Side-chain changes in a nanobody against an ArsR-type helix-turn-helix protein

The target was an HTH arsR-type domain-containing protein from Candidatus Woesebacteria bacterium, or possibly one domain of it: MEDFSLRAFSSLPRLKLMICLGRGEKSVSELIEVCNLSQSAVSQHLRKLKLWNLVESHKEGRIVFYKLKNKKAAELSRKILDFLKK

The starting binder was a 115-residue nanobody: QVQLQESGGGLVQAGGSLRLSCAASGSITRKFSMTWYRQAPGKQREWVATMLKSGGKLYASSVEGRFTLSRDNAKNTVYLQMNSLKPEDTAVYYCNLLQYLEDYWGQGTQVTVSS

Structure prediction before any mutation:
């Protein structure tokens, strides 16, 4: 297991993003709204998640959509947040 | 829990118009994000448009300029006005409540565009 993939689960914003993506792909604008995160936080952490091979992206016109490569990341993220009472 | 009901589908000639409605009921806030998807027979479900709770509107490139979203917050309803319809728009249209932890879908409404 690569150390970088484990880092994804050590950040509250990234846990939230992975949970939000568990229900299907979303654009940056949708993630800002659903996850209640700033635009800069969403962009920064999505870039990291993509670098760590946990999400992938595709374009629809000028809109970029992100999706989880493995929906289990959302399930794990939810369990971590539940454990932390968040 | 939330229930979604689509309506407004039907048969229309190419170039015509239809207005779809997605009414939300149950344990829902008055501000919500709502997404329209469509699925033609034998094809994967495709994203059409999203009405964000902030009022922002997003459209797939295939429908931009032809489809328009609007909302009636008092009725918890999002509308999709579909103009200049093409046979390629033929599909079952679904609304989906954009939620953090919950995934709610309507049962769909059939839109058929004849040439």
């Amino acid at each position: 297991m690569e150390d970088f993939s484990l880092r994804a689960f050590s950040s509250l914003p990234r846990l939230k993003l992975m949970i939000c993506l568990g229900r299907g792909e979303k654009s940056v604008s949708e993630l800002i709204e659903v996850c209640n995160l700033s635009q800069s936080a969403v962009s920064q952490h999505l870039r990291k998640l993509k670098l760590w091979n946990l999400v992938e992206s595709h374009k629809e016109g000028r809109i970029v959509f992100y999706k989880l490569k493995n929906k289990k990341a959302a399930e794990l993220s939810r369990k971590i947040l539940d454990f932390l009472k968040k | 829990q939330v229930q979604l009901q689509e309506s407004g589908g039907g048969l229309v000639q190419a170039g015509g118009s239809l207005r779809l409605s997605c009414a939300a009921s149950g344990s829902i806030t008055r501000k919500f994000s709502m997404t329209w998807y469509r699925q033609a027979p034998g094809k994967q479900r495709e994203w059409v448009a999203t009405m964000l709770k902030s009022g922002g509107k997003l459209y797939a490139s295939s429908v931009e300029g032809r489809f328009t979203l609007s909302r009636d917050n008092a009725k918890n309803t999002v509308y999709l006005q579909m103009n200049s319809l093409k046979p390629e728009d033929t599909a079952v249209y679904y609304c989906n409540l954009l939620q953090y932890l919950e995934d709610y879908w309507g049962q769909g409404t059939q839109v058929t565009v004849s040439s």

The site combined an acidic helical stretch (target E30 and E33), hydrophobic patches on a helix (target I19 and C20) and on strands (target I63 and F65), and a loop carrying target R23, E25 and K26. The binder's CDR2 lay against the acidic stretch, its framework covered the strands, and CDR3 reached the loop and the helical hydrophobic patch. Numbering is sequential along each chain, with no antibody scheme applied.

All structures and binding outcomes here were computed, and no experiment stands behind them. Each step changed the baseline, meaning the best binder so far, and the changes were kept only where stated.

Step 1 made Y100->Q in CDR3, where the tyrosine had rested against target I19 and C20. The predicted effect on affinity was detrimental. No reliable pose emerged, but a polar amide was probably a poor substitute for a ring on this hydrophobic patch.

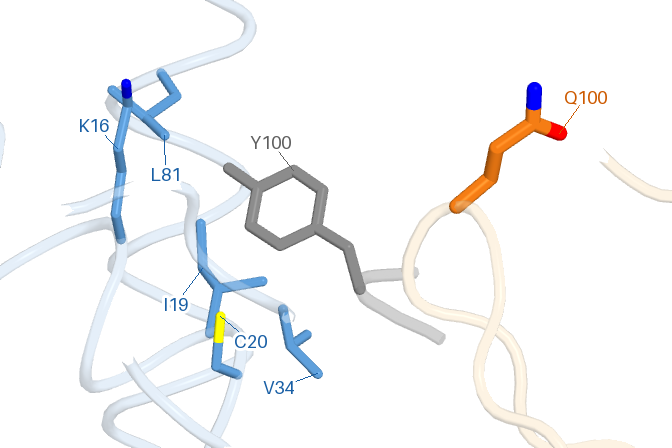
Y100->Q overlaid on the earlier pose near target I19 and C20, with the old side chain gray, the new one orange and target residues blue. Here and below, any dashes link polar atoms that lie close in one sampled model; the text goes by what most predictions agree on, which may be fewer bonds.

Step 2 paired T50->K with Y100->V, replacing a CDR2 threonine hydrogen-bonded to target E30 and that same tyrosine. The modelled consequence for complex formation was a loss. The binder could not be placed with confidence, so any attraction between lysine and target E30 remained speculation.

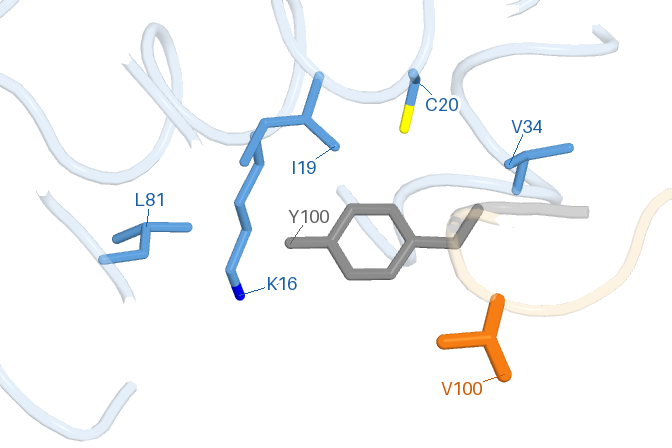
Y100->V overlaid on the earlier pose near target I19 and C20.

Step 3 combined L52->R with Y100->W. L52, in CDR2, had lain across target S29, E30 and E33. In the prediction, the pair seemed to hurt binding. The pose was uncertain, and neither change could be blamed separately.

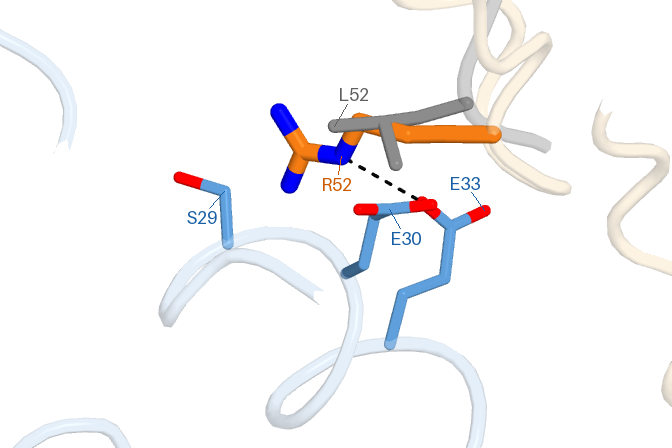
L52->R beside target S29, E30 and E33.

Step 4 made E102->W at a CDR3 position that only grazed target R23. With it, the binder was expected to bind less avidly. There was no dependable pose, though losing a negative charge near the arginine may have mattered.

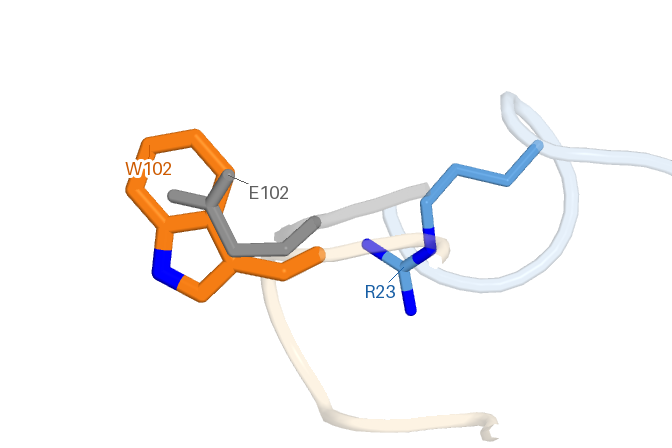
E102->W beside target R23.

Step 5 joined L52->P, on the acidic stretch, with L101->S. L101 had touched target R78 and made a backbone hydrogen bond to target R23. Once both were in the sequence, predicted affinity was lower. No clear pose resulted; proline may have strained CDR2, or serine offered too little hydrophobic surface.

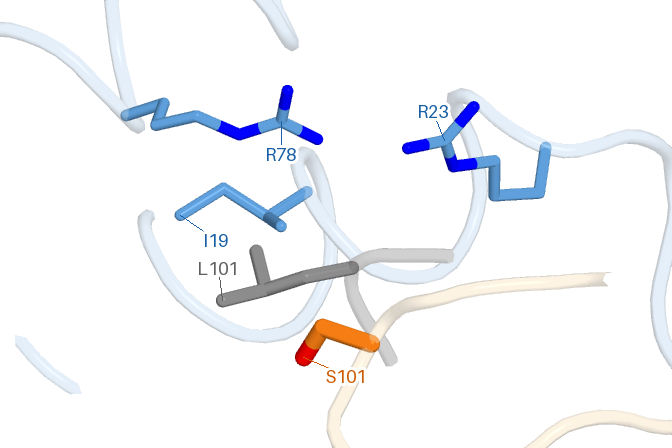
L101->S overlaid on the earlier pose near target I19, R23 and R78.

Step 6 made L101->M and D103->H, at two CDR3 positions contacting target R23. The variant seemed, by computation, to bind less strongly than the baseline. Its placement was too uncertain for contacts to explain why.

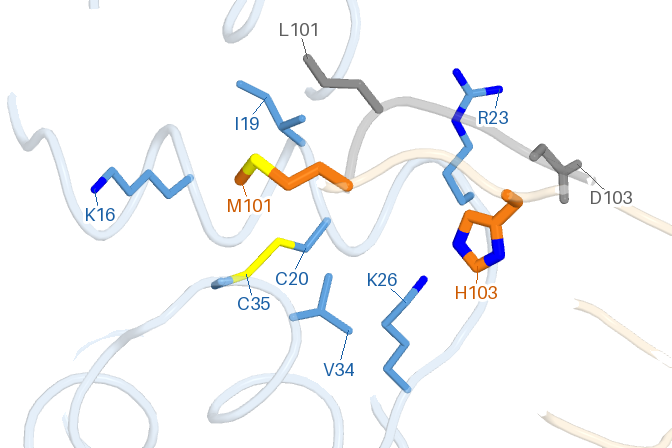
L101->M and D103->H overlaid on the earlier pose near target I19, C20 and R23.

Step 7 made L98->W in CDR3, where leucine sat among target K26, E30 and V34. The predicted effect was harmful. The pose was unresolved, and the larger ring may have been hard to accommodate.

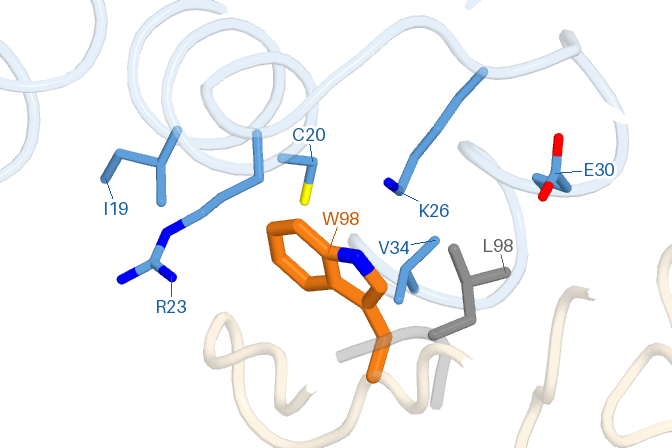
L98->W among target K26, E30 and V34.

Step 8 made K53->G, removing a CDR2 side chain that had leaned on target E33. The computed result was a large gain in binding, and this variant became the baseline. G53 made a backbone hydrogen bond to target E33, and the pose shifted. Binder S33 gained a hydrogen bond to target E30, and binder Y37 one to the backbone of target E25. In exchange, binder T50 lost its hydrogen bond, A60 its contact with target E60, and E64 its salt bridge with target R62. Glycine's small size and flexibility probably let the loop settle against the helix, outweighing the lost positive charge.

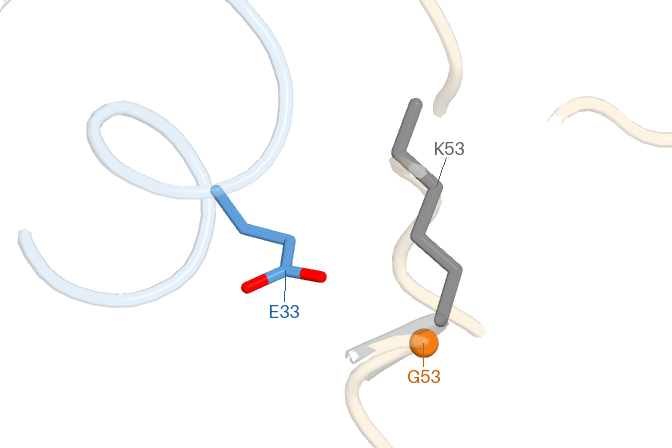
K53->G beside target E33.

Step 9 combined S33->I in CDR1 with L101->F. The serine had bonded to target E30, while L101 now lay on target K16 and I19, with a backbone bond to target R78. The pair appeared to hurt modelled binding. I33 touched target E30 without a hydrogen bond, and F101 met target I19, C20 and V34. Binder Y37 and Y100 lost their bonds to target E25 and K16 respectively, suggesting that the new packing did not repay the polar losses.

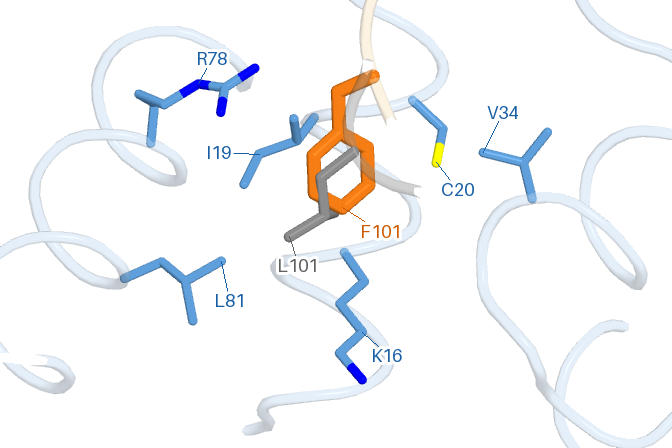
L101->F near target I19, C20 and V34.

Step 10 made S33->N and G53->R, at positions hydrogen-bonded to target E30 and E33 respectively. This binder was predicted to bind far less avidly. No trustworthy pose was found. A long side chain at 53 may have undone the close fit, although the asparagine could also have contributed.

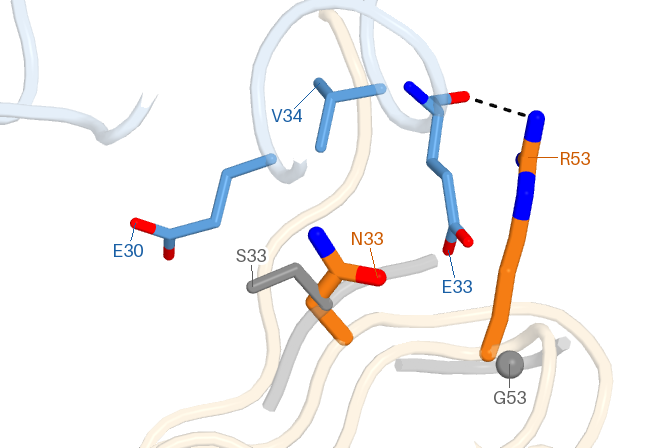
S33->N and G53->R near target E30, E33 and V34.

Step 11 made S33->I alone, removing the hydroxyl that bonded to target E30. With it in place, computed affinity fell. Isoleucine touched target E30 and E33, and binder E102 gained a salt bridge with target R78, but the Y37 and Y100 bonds vanished as in step 9. Those losses therefore did not require F101, and probably added to the cost of removing the hydroxyl.

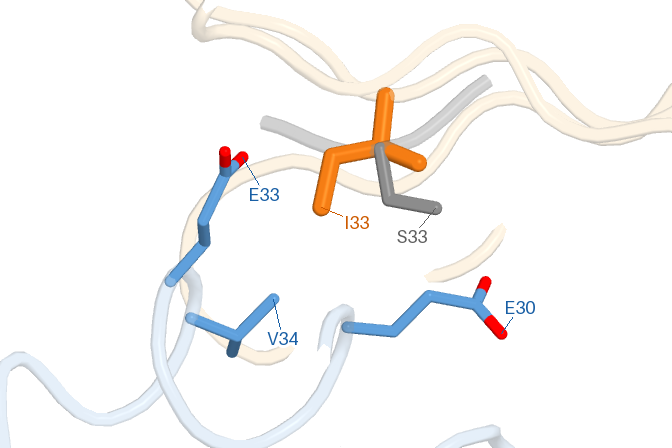
S33->I near target E30, E33 and V34.

Step 12 paired L52->R with L101->P, replacing leucines on the acidic stretch and on target K16 and I19. The variant appeared in the model to bind far less strongly than the baseline. It had no convincing pose. Proline may have distorted CDR3, and arginine may have fitted poorly despite its complementary charge.

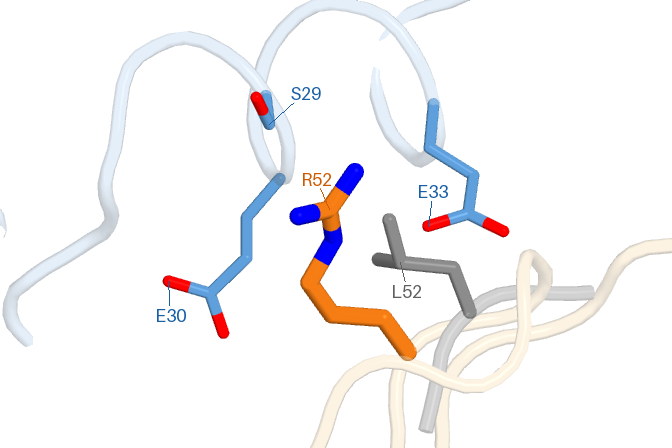
L52->R near target S29, E30 and E33.

Step 13 combined S33->I with T35->R, at two CDR1 positions hydrogen-bonded to target E30. The predicted effect was beneficial, and both changes entered the baseline. I33 rested on target E30, while R35 formed a salt bridge with it and a hydrogen bond to the backbone of target E25. Binder Y37 switched to the side chain of target E25, T50 regained its bond to target E30, and Y100 lost its bond to target K16. Since S33->I alone had been unfavorable, arginine evidently made the difference, probably by supplying both charge and reach.

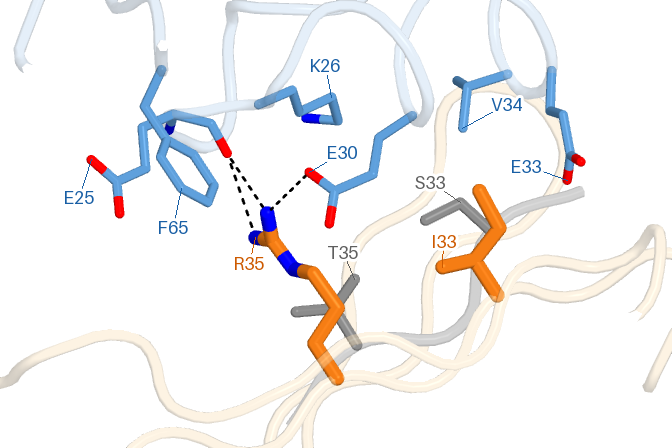
T35->R and S33->I near target E25, K26 and E30.

Step 14 made T50->L and Y59->F in CDR2. T50 had bonded to target E30, whereas Y59 only brushed target I63. The computed consequence was a loss of binding. L50 kept contact without the bond, F59 stayed peripheral, and binder R35 and Y37 lost their bonds to target E25. The threonine hydroxyl may have supported this whole polar network.

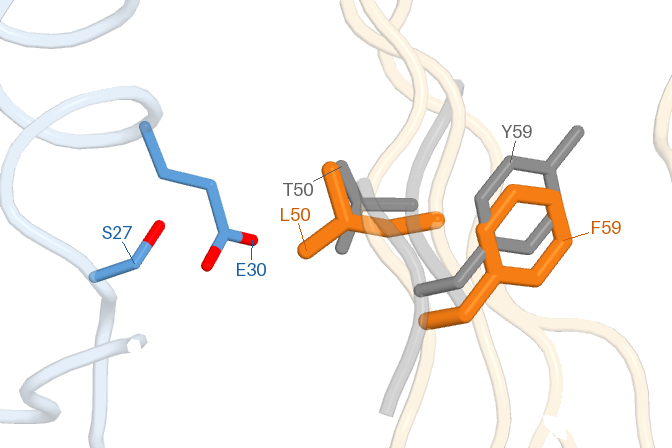
T50->L and Y59->F with target S27 and E30.

Step 15 made L58->Q in CDR2, where leucine lay against target I63. The change looked about neutral for predicted binding and was not kept. Glutamine preserved that contact and added a hydrogen bond to target S29, which perhaps only repaid the cost of taking its amide out of water.

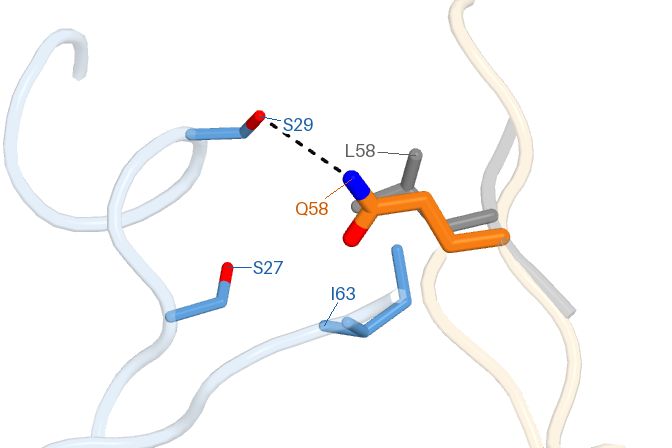
L58->Q beside target S27, S29 and I63.

Step 16 joined I33->Y with L98->W, replacing residues that touched target E30 and K26 respectively. The binder was then expected to hold the target much less tightly. Y33 also reached target V34, and W98 spread over target C20, R23, K26 and V34. However, binder R35 sat close to the like-charged target K26, and Y37 lost its bond to target E25. The added bulk probably disturbed the polar network.

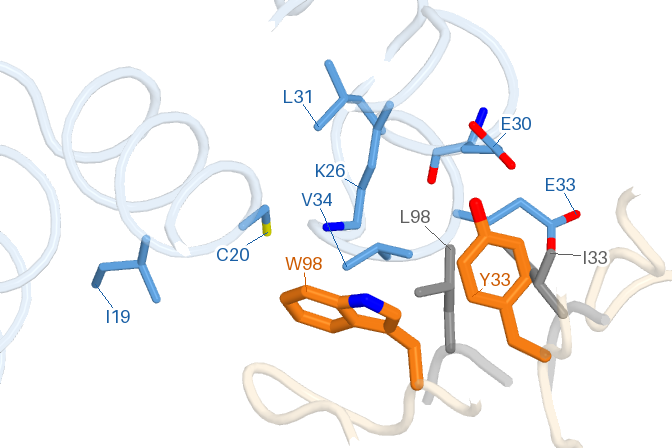
L98->W and I33->Y near target C20, K26, E30 and V34.

Step 17 made L101->F and D103->S. By then L101 lay on target I19 and C20, and D103 against target R23. Once both were in, predicted affinity was higher, and the variant became the baseline. The new residues kept the same partners, so the contacts did not explain the gain. Phenylalanine may have covered the hydrophobic patch better, but neither change was tried alone.

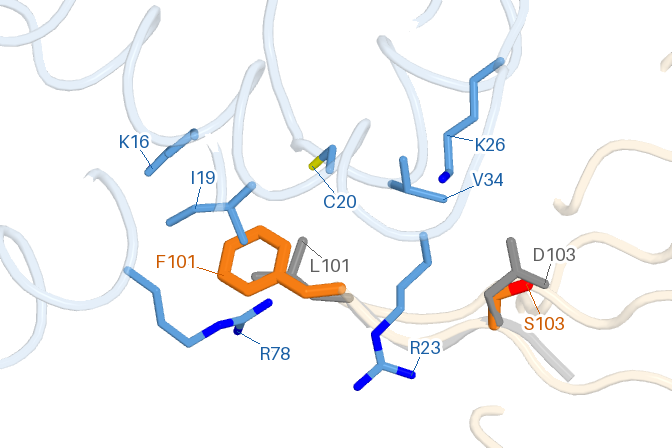
L101->F and D103->S near target I19, C20 and R23.

Step 18 combined G53->E with L98->N. Glycine had bonded through its backbone to target E33, and leucine had touched target K26. Modelled binding was far weaker than the baseline's. E53 kept the backbone bond and N98 hydrogen-bonded to target K26, but binder R35 lost its packing against target E30, and Y37 its bond to target E25. Repulsion from the acidic stretch or the loss of leucine's nonpolar surface could have been responsible.

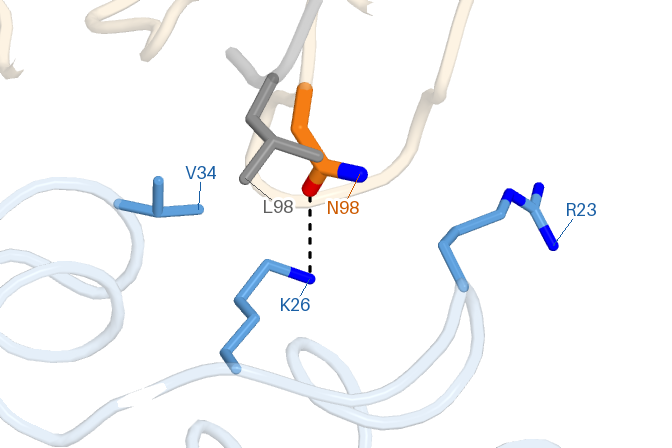
L98->N near target R23, K26 and V34.

Step 19 made I33->E and Y100->D. Isoleucine had rested on target E30, while the tyrosine by now scarcely reached target V34. The predicted effect was strongly detrimental. No reliable pose emerged, but added carboxylates near the acidic stretch were plausibly repelled.

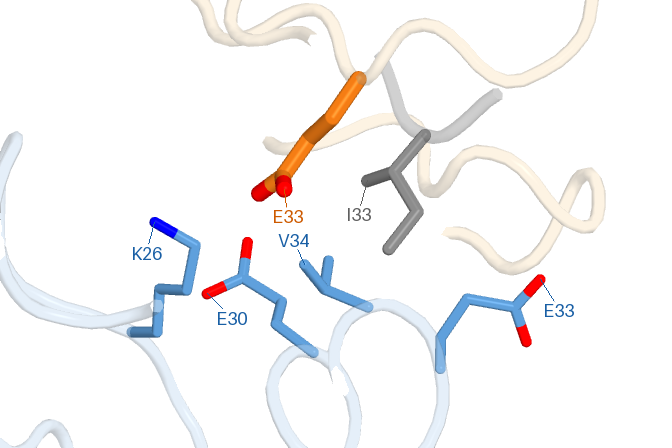
Binder I33->E near target K26, E30 and E33.

The best design came from step 17, carried S33->I, T35->R, K53->G, L101->F and D103->S, and was predicted to bind far better than the start, with a confidently modelled interface: QVQLQESGGGLVQAGGSLRLSCAASGSITRKFIMRWYRQAPGKQREWVATMLGSGGKLYASSVEGRFTLSRDNAKNTVYLQMNSLKPEDTAVYYCNLLQYFESYWGQGTQVTVSS

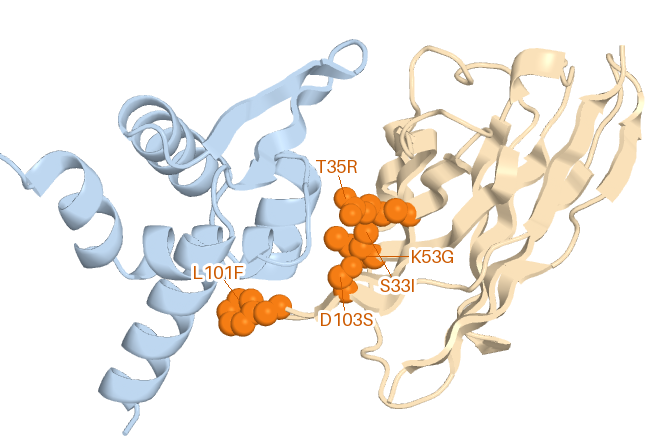
The final complex, with the target pale blue, the binder pale orange and side chains that differ from the start as orange spheres.

The predictions favored a binder organized around target E25, E30 and E33. That meant arginine at binder position 35, hydroxyl groups at Y37, T50 and S54, and glycine at 53 for a close backbone approach. I33 was acceptable alongside R35, but unfavorable alone.

Around this polar center, the favored design placed hydrophobic side chains: L52 on the acidic helix, L98 on target K26, and F101 on target I19 and C20, accompanied by the small S103 at target R23. Binder W47 and S61, never varied, held the strands, where position 58 accepted leucine or glutamine.

The predictions argued against tryptophan at 98 or 102 and, in the starting pose, glutamine at 100. Paired changes also cautioned, less specifically, against acidic residues facing the acidic helix, long side chains at 53, arginine at 52, prolines in the contacting loops and replacing T50. Extra contacts were generally not favored when they cost the hydrogen bonds to target E25 and E30.